Designing a Nanobody Against a RelE/ParE Family Toxin

The target, a type II toxin-antitoxin system RelE/ParE family toxin from Bacillota: MYNIQFTPLAKEDLIRIKVYLEGEFDVKIASEKIKQLLKSIKRFELYPLMGRPLMNIIDLPTDYMYFVLEKNYVFYRLEHETVKIIRIIDTRQNYIDILFDK

The starting binder, a nanobody (VHH): EVQLVESGGGLVQPGRSLTLSCAASGFIFGRDWMGWYRQAPGKQRELVALIKDKTIYYADSVKGRFTISRDNAKNSIYLQMNSLRPEDTALYYCAKIDVEAIILGSDDYIYWGQGTQVTVSS

Co-folded model of the target and the binder:
């Protein structure tokens, strides 16, 4: 079973998603949606390879993996027995700029 | 234990200003997101503003009129409310968001104060 760790930027992504959801829904419903998002991410503890290599869809050398959860990409990296959540980015954003400091 | 005590609410006329304060204790101040939520009668609680370090979020309805700030020496956050409108009438809550509790899947990751009433009426 893998451990899951969130980078500082991924933690900020969670707050950005919370703020977005609280603008779309009431606080209680937004909280339920965030809990479902985290429940889906928690599956990486058992299934760290359920995402796909990012290099399959972009022409850049990277060891990042990605998985699509409804309206968000979850970008992660496997490090020993740890799934490191790098970023959680809306599928409509230019994630290349966000991931690679652009 | 986490304690959040709001103050500064009151009755004010439209177009006037008011400053809310929230004194915090029971945790390391400045390490977590803190902010303000509000609940108008018959409506659901909504986000007003959040702050952590240099990063600030505002609800669209208050951008340009409200300013959140932090004073680490006093373990306090503030909400400066300018150009108040009748629709800003609500019970205002100070909040602390525990990001680690979110990640752990906790049911309770927002700590709430008791609230301070703001009424904007002529």
């Amino acid at each position: 079973m893998y451990n899951i760790q969130f980078t500082p930027l991924a933690k900020e992504d969670l707050i950005r998603i919370k703020v977005y959801l609280e603008g779309e829904f009431d606080v209680k419903i937004a909280s339920e949606k965030i809990k479902q998002l985290l429940k889906s991410i928690k599956r990486f503890e058992l299934y760290p390879l359920m995402g796909r290599p990012l290099m399959n869809i972009i022409d850049l050398p990277t060891d990042y993996m990605y998985f699509v959860l409804e309206k968000n990409y979850v970008f992660y990296r496997l490090e020993h027995e740890t799934v490191k959540i790098i970023r959680i980015i809306d599928t409509r954003q230019n994630y290349i700029d966000i991931l690679f400091d652009k | 234990e986490v304690q959040l005590v709001e103050s500064g609410g009151g009755l004010v006329q439209p177009g006037r200003s008011l400053t809310l304060s929230c004194a915090a204790s029971g945790f390391i101040f400045g390490r977590d997101w803190m902010g303000w939520y509000r609940q108008a009668p018959g409506k659901q609680r909504e986000l007003v503003a959040l702050i952590k370090d240099k990063t600030i979020y505002y609800a669209d309805s208050v951008k340009g009129r409200f300013t959140i700030s932090r004073d680490n020496a006093k373990n306090s956050i503030y909400l400066q409310m300018n150009s108040l409108r009748p629709e800003d009438t609500a019970l205002y809550y100070c909040a602390k968001i525990d990001v680690e509790a979110i990640i752990l899947g906790s049911d309770d990751y927002i700590y709430w104060g008791q609230g301070t009433q703001v009424t904007v009426s002529s």

The site is a mostly helical surface where the target's nonpolar Phe6, Leu14, Ile15, Val19 and Leu38 lie among charged residues such as Lys11, Lys18, Glu22 and Lys35. The binder meets it with its three variable loops (CDR1, CDR2 and CDR3) and part of its framework. Residues are numbered sequentially along each chain, not by an antibody scheme. All structures and binding outcomes here are predicted, and none is measured. Each design is made from, and compared with, the current lead, which at first is the starting binder.

1. What does p.Val99Tyr + p.Tyr109Thr do? In CDR3, Val99 rests against the target's Lys11 and Ile15, while Tyr109 touches target Lys18 and Ser31 and hydrogen-bonds to the serine. Result: Computed binding goes down sharply, and no reliable complex emerges. Crowding at position 99 or the loss of the ring at 109 could be responsible, but this design cannot separate them.

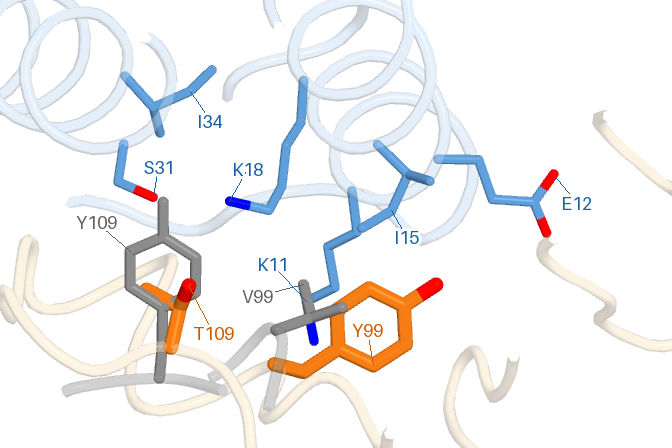
Binder p.Val99Tyr + p.Tyr109Thr near target Lys11, Ile15, Lys18 and Ser31, with old side chains gray, new ones orange and target residues blue. In every panel, a dashed line is a polar contact in that particular model; a bond that most other predictions lack is treated as absent in the text.

2. How does p.Ile103Leu fare? Ile103 of CDR3 sits against the target's Phe6, Lys11 and Leu14. Result: It comes out behind in the prediction. Leu103 keeps target Phe6 and Lys11 but misses Leu14, and binder Ile102 parts from target Leu38. Leucine and isoleucine differ only in where they branch, so this patch appears sensitive to shape.

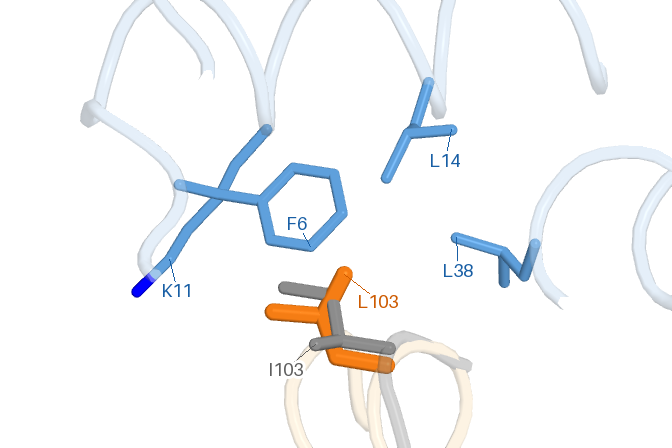
Binder p.Ile103Leu beside target Phe6, Lys11, Leu14 and Leu38.

3. What if that mutation has a partner, in p.Tyr57Arg + p.Ile103Leu? Tyr57 of CDR2 lies across target Ile15, Arg16 and Val19, and binder Ile103 covers the patch around target Phe6. Result: The pair is strongly disfavored by the calculation, which cannot place the binder with confidence. The drop exceeds that of p.Ile103Leu alone, suggesting that arginine adds harm, perhaps by bringing positive charge near target Arg16.

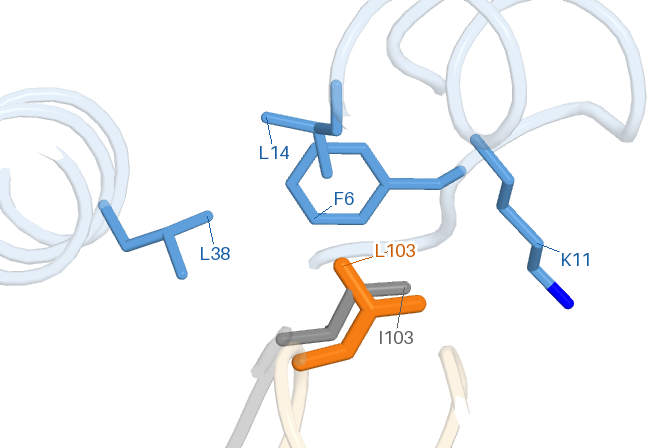
Binder p.Ile103Leu with target Phe6, Lys11, Leu14 and Leu38.

4. What happens with p.Val99Tyr alone? It replaces the compact CDR3 side chain that touches target Lys11 and Ile15. Result: It is expected to reduce affinity greatly, and the binding geometry becomes uncertain. This mutation is therefore enough to cause a large loss without any change at position 109. The ring is probably too bulky for the space valine occupies.

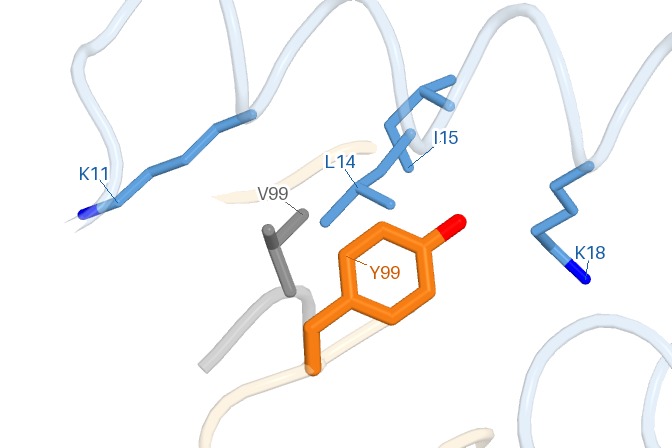
Binder p.Val99Tyr laid onto the earlier design's pose, near target Lys11, Leu14, Ile15 and Lys18.

5. What follows from p.Tyr57Ile + p.Tyr109Arg? The first binder tyrosine covers target Ile15, Arg16 and Val19, and the second meets target Lys18 and Ser31. Result: The design comes out far behind in the prediction. Ile57 retains only target Arg16, and Arg109 finds no lasting partner. The binder's framework Tyr37 loses its hydrogen bond to target Lys18 and its contact with Val27, while binder Ile102 leaves target Leu38. Both rings may supply useful packing surface, though their shares of the loss are unknown.

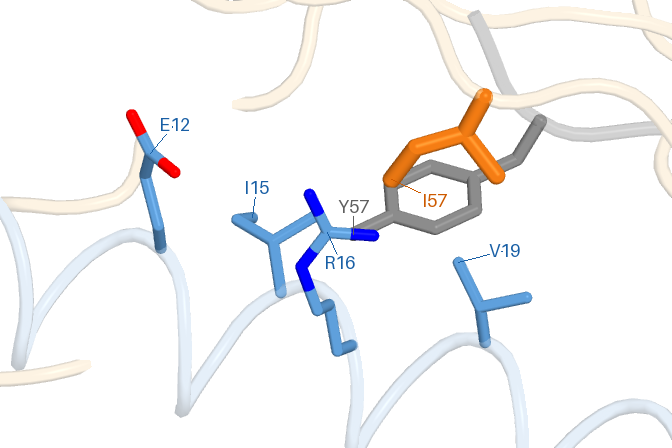
Binder p.Tyr57Ile beside target Glu12, Ile15, Arg16 and Val19.

6. How does a flexible side chain behave in p.Ile103Met? The original CDR3 isoleucine meets target Phe6, Lys11 and Leu14. Result: Computed binding falls steeply, leaving no dependable structure to inspect. Methionine is also nonpolar, so the likely lesson is that isoleucine's stiffer, branched shape matters here.

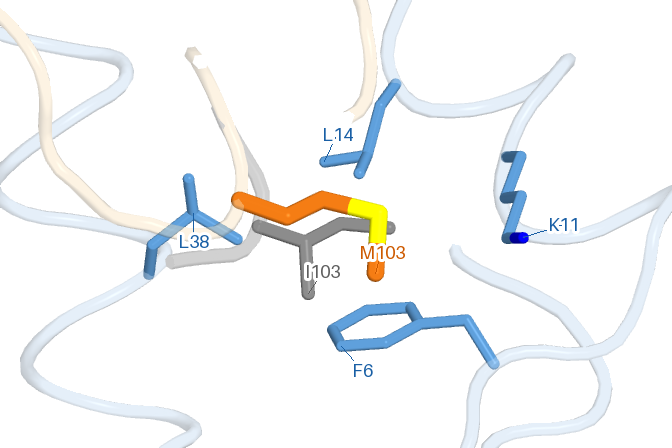
Binder p.Ile103Met near target Phe6, Lys11, Leu14 and Leu38.

7. What about the polar CDR3 pair p.Ile103Asn + p.Tyr109Thr? Ile103 contacts target Phe6, Lys11 and Leu14, and Tyr109 contacts target Lys18 and Ser31. Result: The calculation heavily disfavors it and settles on no clear binding mode. An amide is costly to bury against nonpolar surface, which may contribute, as may removing the tyrosine.

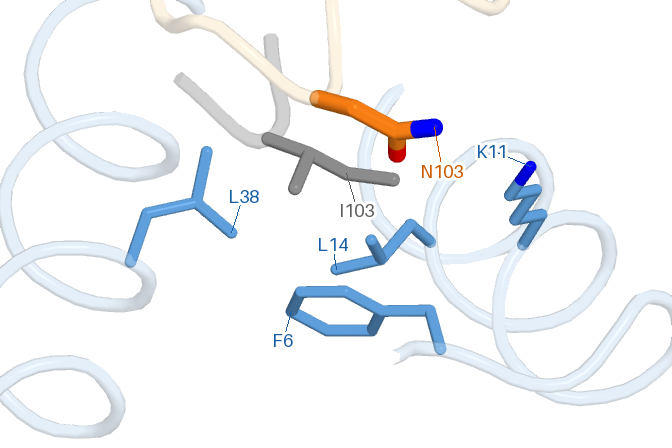
Binder p.Ile103Asn with target Phe6, Lys11, Leu14 and Leu38.

8. What does adding a side chain through p.Gly105Leu do? Gly105 in CDR3 only grazes target Lys35. Result: Computed binding goes up, and this design becomes the current lead. Leu105 lies against target Lys35, Leu38, Lys39 and Lys42. Lysine has a hydrocarbon stalk beneath its charged tip, so these residues plausibly form a nonpolar bed that glycine leaves uncovered.

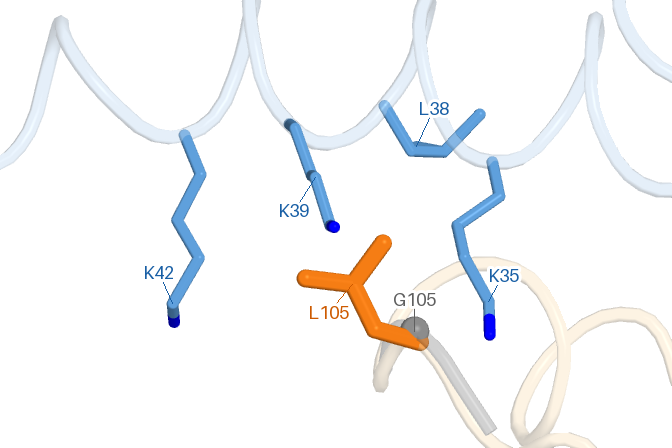
Binder p.Gly105Leu beside target Lys35, Leu38, Lys39 and Lys42.

9. With Leu105 carried forward, how does p.Ile97Tyr + p.Tyr109Ser compare? Both original CDR3 residues touch target Lys18, and Tyr109 also hydrogen-bonds to target Ser31. Result: It is expected to reduce affinity substantially. Tyr97 contacts target Ile15 and Lys18 and hydrogen-bonds to Glu22, and binder Lys52 gains a salt bridge to target Glu12. However, Ser109 holds no stable contact, binder Tyr37 loses its hydrogen bond to target Lys18, and binder Leu105 leaves target Lys42. The new interactions apparently do not repay what is disturbed.

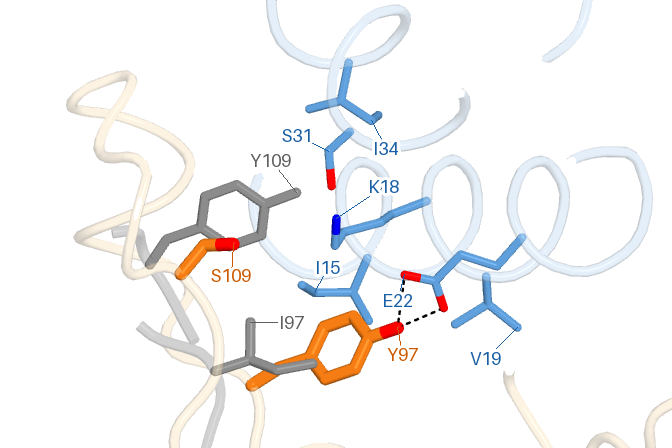
Binder p.Ile97Tyr + p.Tyr109Ser near target Ile15, Lys18, Glu22 and Ser31.

10. What is the effect of p.Ile102Gln + p.Leu105Gln? Both CDR3 residues lean on target Leu38, and Leu105 also meets the target's Lys35, Lys39 and Lys42. Result: Computed binding goes down. Gln102 merely brushes target Ile34 and Leu38, and Gln105 scarcely reaches target Lys42. Binder Tyr37 loses its hydrogen bond to target Lys18, and binder Asp107 its salt bridge to target Lys35. Taken together, the glutamines seem too polar for this patch.

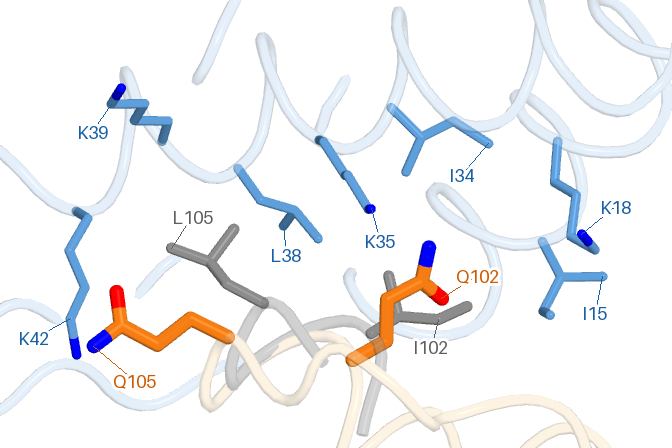
Binder p.Ile102Gln + p.Leu105Gln with target Ile34, Lys35, Leu38, Lys39 and Lys42.

11. Does p.Ile28Thr make a difference? Ile28 sits in CDR1 and has no consistent contact with the target. Result: Computed binding is essentially unchanged, and the mutation is not kept. Thr28 also stays clear of the target, which probably accounts for the tie.

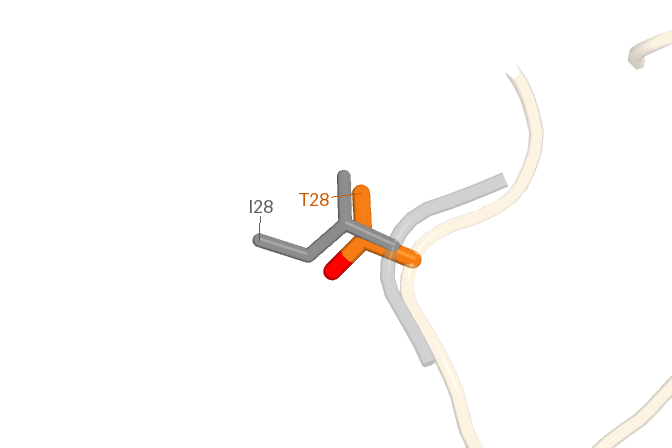
Binder p.Ile28Thr, with no target residue close enough to draw.

12. How does p.Val99Met fare? The CDR3 valine contacts target Lys11 and Ile15. Result: It is disfavored by the calculation. Met99 keeps those partners and reaches target Leu14, but binder Ile103 loses its own contact with that leucine. The longer chain may intrude on a neighbor's space, a milder form of the crowding suspected for tyrosine.

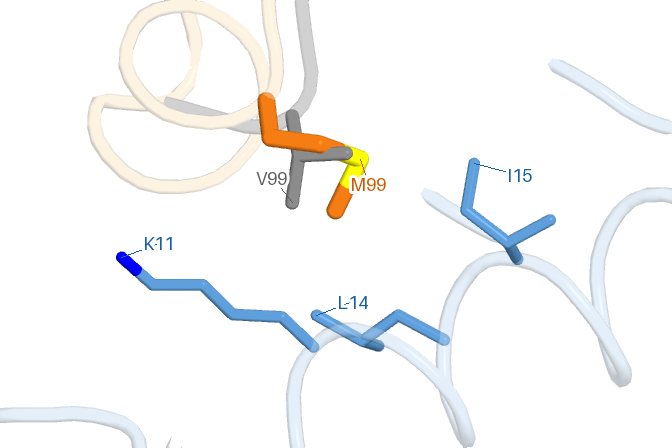
Binder p.Val99Met beside target Lys11, Leu14 and Ile15.

13. What do the rings of p.Leu50Tyr + p.Leu105Tyr bring? Leu50 of CDR2 lightly brushes target Ile15 and Val19, while Leu105 of CDR3 rests on target Leu38 and its neighboring lysines. Result: The design falls far behind in the prediction, with no trustworthy arrangement of the two proteins. Either ring could be too large for its place, and the result does not say which.

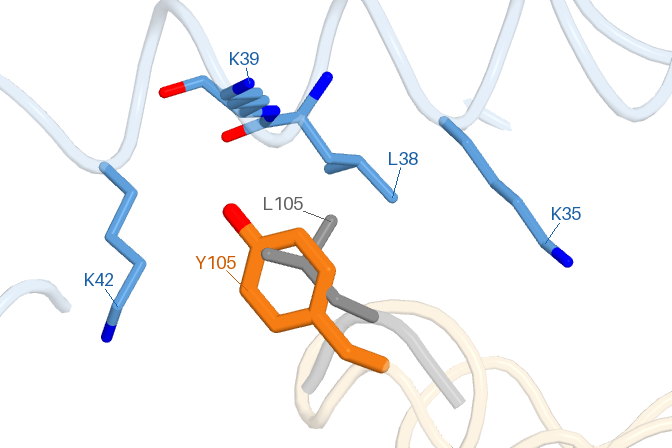
Binder p.Leu105Tyr near target Lys35, Leu38, Lys39 and Lys42.

14. What happens when p.Tyr57Phe removes a hydroxyl group? This CDR2 tyrosine spans target Ile15, Arg16 and Val19. Result: The prediction is about level, and the current lead keeps tyrosine. Phe57 touches the same residues, suggesting that the ring does the work and the hydroxyl adds little.

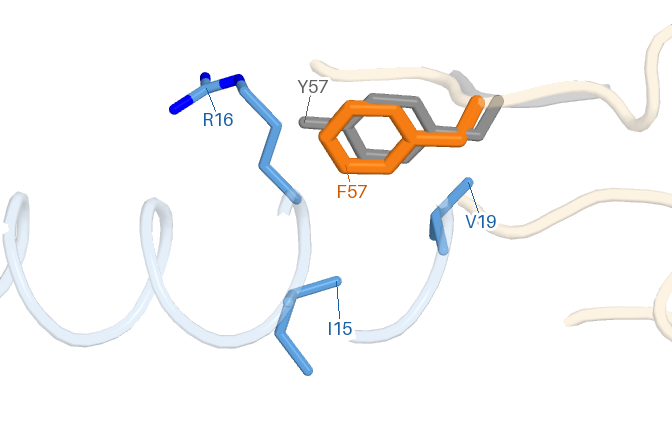
Binder p.Tyr57Phe with target Ile15, Arg16 and Val19.

15. How does p.Tyr109Leu compare? In the current lead, this CDR3 tyrosine lies against target Lys18 and hydrogen-bonds to Ser31. Result: It is expected to reduce affinity. Leu109 touches target Lys35 instead, binder Ile110 picks up target Lys18, and binder Leu105 loses target Lys42. Leucine offers neither a flat ring nor a hydroxyl, and the loop appears to settle differently without them.

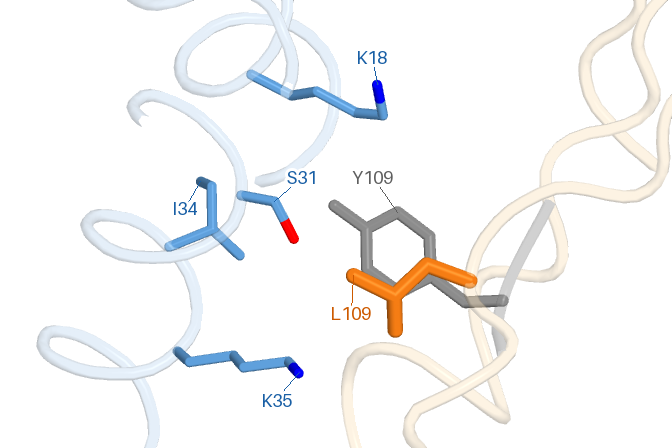
Binder p.Tyr109Leu beside target Lys18, Ser31, Ile34 and Lys35.

16. What does a charge do in p.Ile102Arg? Ile102 of CDR3 leans on target Leu38. Result: Computed binding drops sharply, and the binder has no convincing placement. A long, positive side chain probably suits neither that nonpolar contact nor the target's nearby lysines.

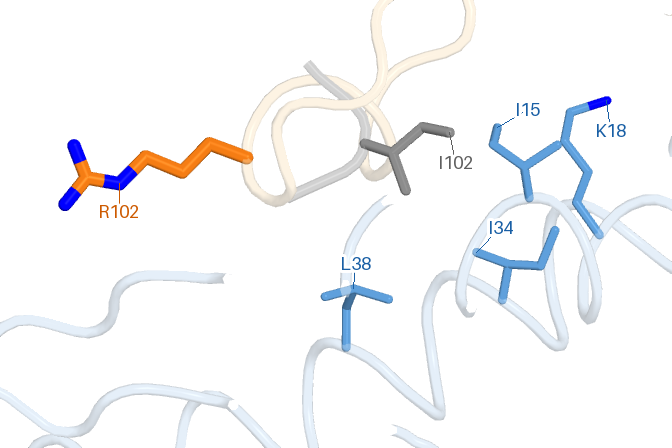
Binder p.Ile102Arg laid onto the earlier design's pose, near target Ile15, Lys18, Ile34 and Leu38.

17. What comes of a larger side chain in p.Leu105Trp? The CDR3 leucine meets target Lys35, Leu38, Lys39 and Lys42. Result: It is strongly disfavored by the calculation. Trp105 keeps only target Leu38 and Lys42, and binder Ile103 loses target Leu14. The broad, rigid ring likely fits less closely and disturbs the adjoining loop.

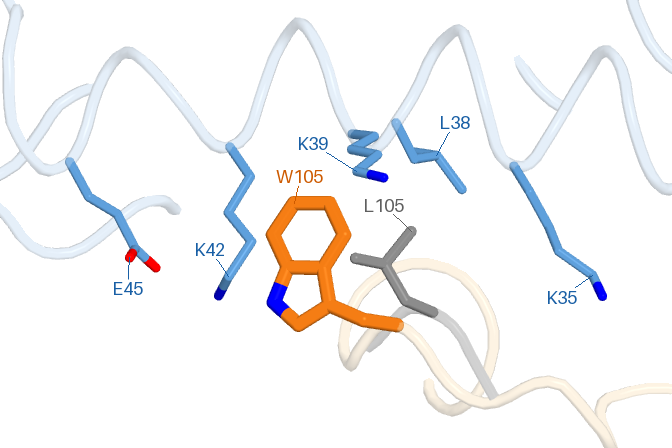
Binder p.Leu105Trp with target Lys35, Leu38, Lys39, Lys42 and Glu45.

18. Does p.Ala101Lys + p.Leu104Gln change anything? Neither original CDR3 residue keeps a contact with the target. Result: The design comes out ahead in the prediction and becomes the current lead. Lys101 and Gln104 make no persistent target contact either, so contacts do not explain the gain. Polar side chains may better suit exposed loop positions, but neither mutation can be credited alone.

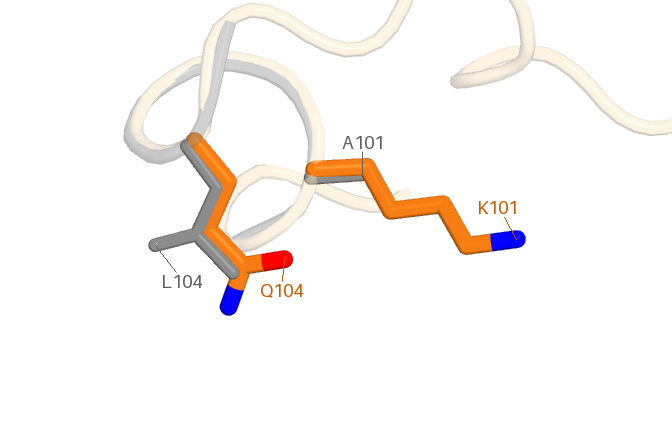
Binder p.Ala101Lys + p.Leu104Gln, with no target residue near enough to draw.

19. With Lys101 and Gln104 carried forward, what does p.Glu100Asp + p.Ile103Trp do? In CDR3, Glu100 forms a salt bridge with target Lys11, and Ile103 contacts target Phe6, Lys11 and Leu14. Result: Computed binding goes down by a wide margin. Asp100 preserves the salt bridge, while Trp103 keeps target Phe6 but trades Lys11 and Leu14 for Ile4, Ile41 and Lys42. Binder Tyr37 also loses its hydrogen bond to target Lys18. The altered packing makes tryptophan a plausible cause, although the shorter acid may contribute.

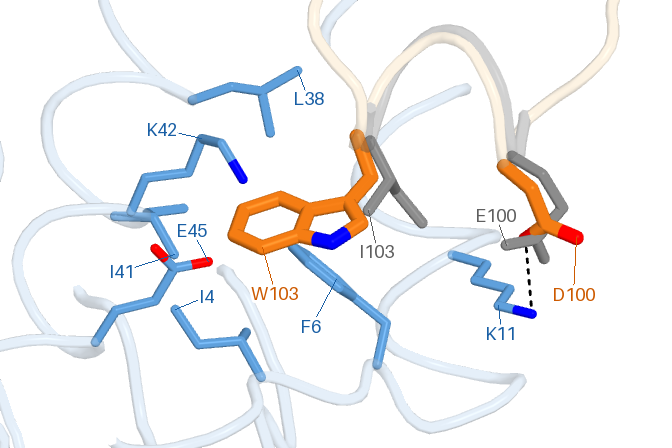
Binder p.Glu100Asp + p.Ile103Trp near target Ile4, Phe6, Lys11, Ile41 and Lys42.

The best overall is design 18, carrying p.Ala101Lys + p.Leu104Gln + p.Gly105Leu. It comes out far ahead of the starting binder in the prediction, and its interface is modelled with confidence.

Its sequence: EVQLVESGGGLVQPGRSLTLSCAASGFIFGRDWMGWYRQAPGKQRELVALIKDKTIYYADSVKGRFTISRDNAKNSIYLQMNSLRPEDTALYYCAKIDVEKIIQLSDDYIYWGQGTQVTVSS

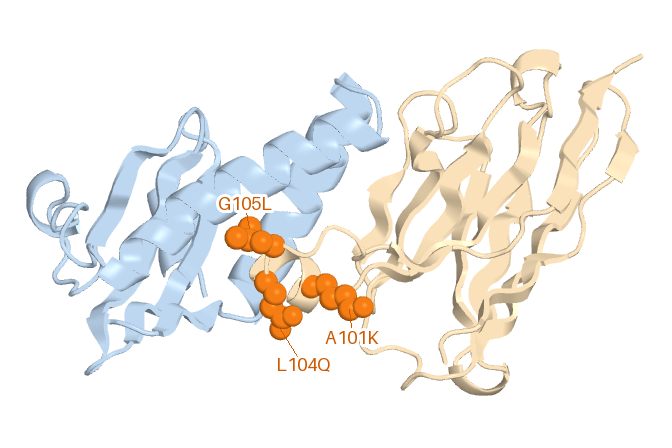
The whole final complex, with the target pale blue, the binder pale orange and side chains that differ from the start as orange spheres.

The predictions favor a binder whose CDR3 lays closely fitting aliphatic side chains along this target's helices: Val99 on target Lys11 and Ile15, Ile102 on target Leu38, Ile103 on target Phe6, Lys11 and Leu14, and Leu105 on target Leu38, Lys39 and Lys42. They also favor an aromatic ring at binder position 57, tyrosine at 109, and the polar pair Lys101 and Gln104 away from the contact surface.

Around this core, the best design retains salt bridges from binder Glu100 and Asp107 to target Lys11 and Lys35, respectively, and hydrogen bonds from binder Tyr37 to target Lys18 and Glu22. Binder Trp33, Gln44, Leu47 and Ile97 complete the packing, though none of these supporting positions is tested alone.

The calculations argue against extra bulk at binder positions 99 and 105, arginine at 102, and even close substitutes for isoleucine at 103. In these predictions, covering unused nonpolar surface helps, whereas designs that gain contacts while displacing existing ones fall behind.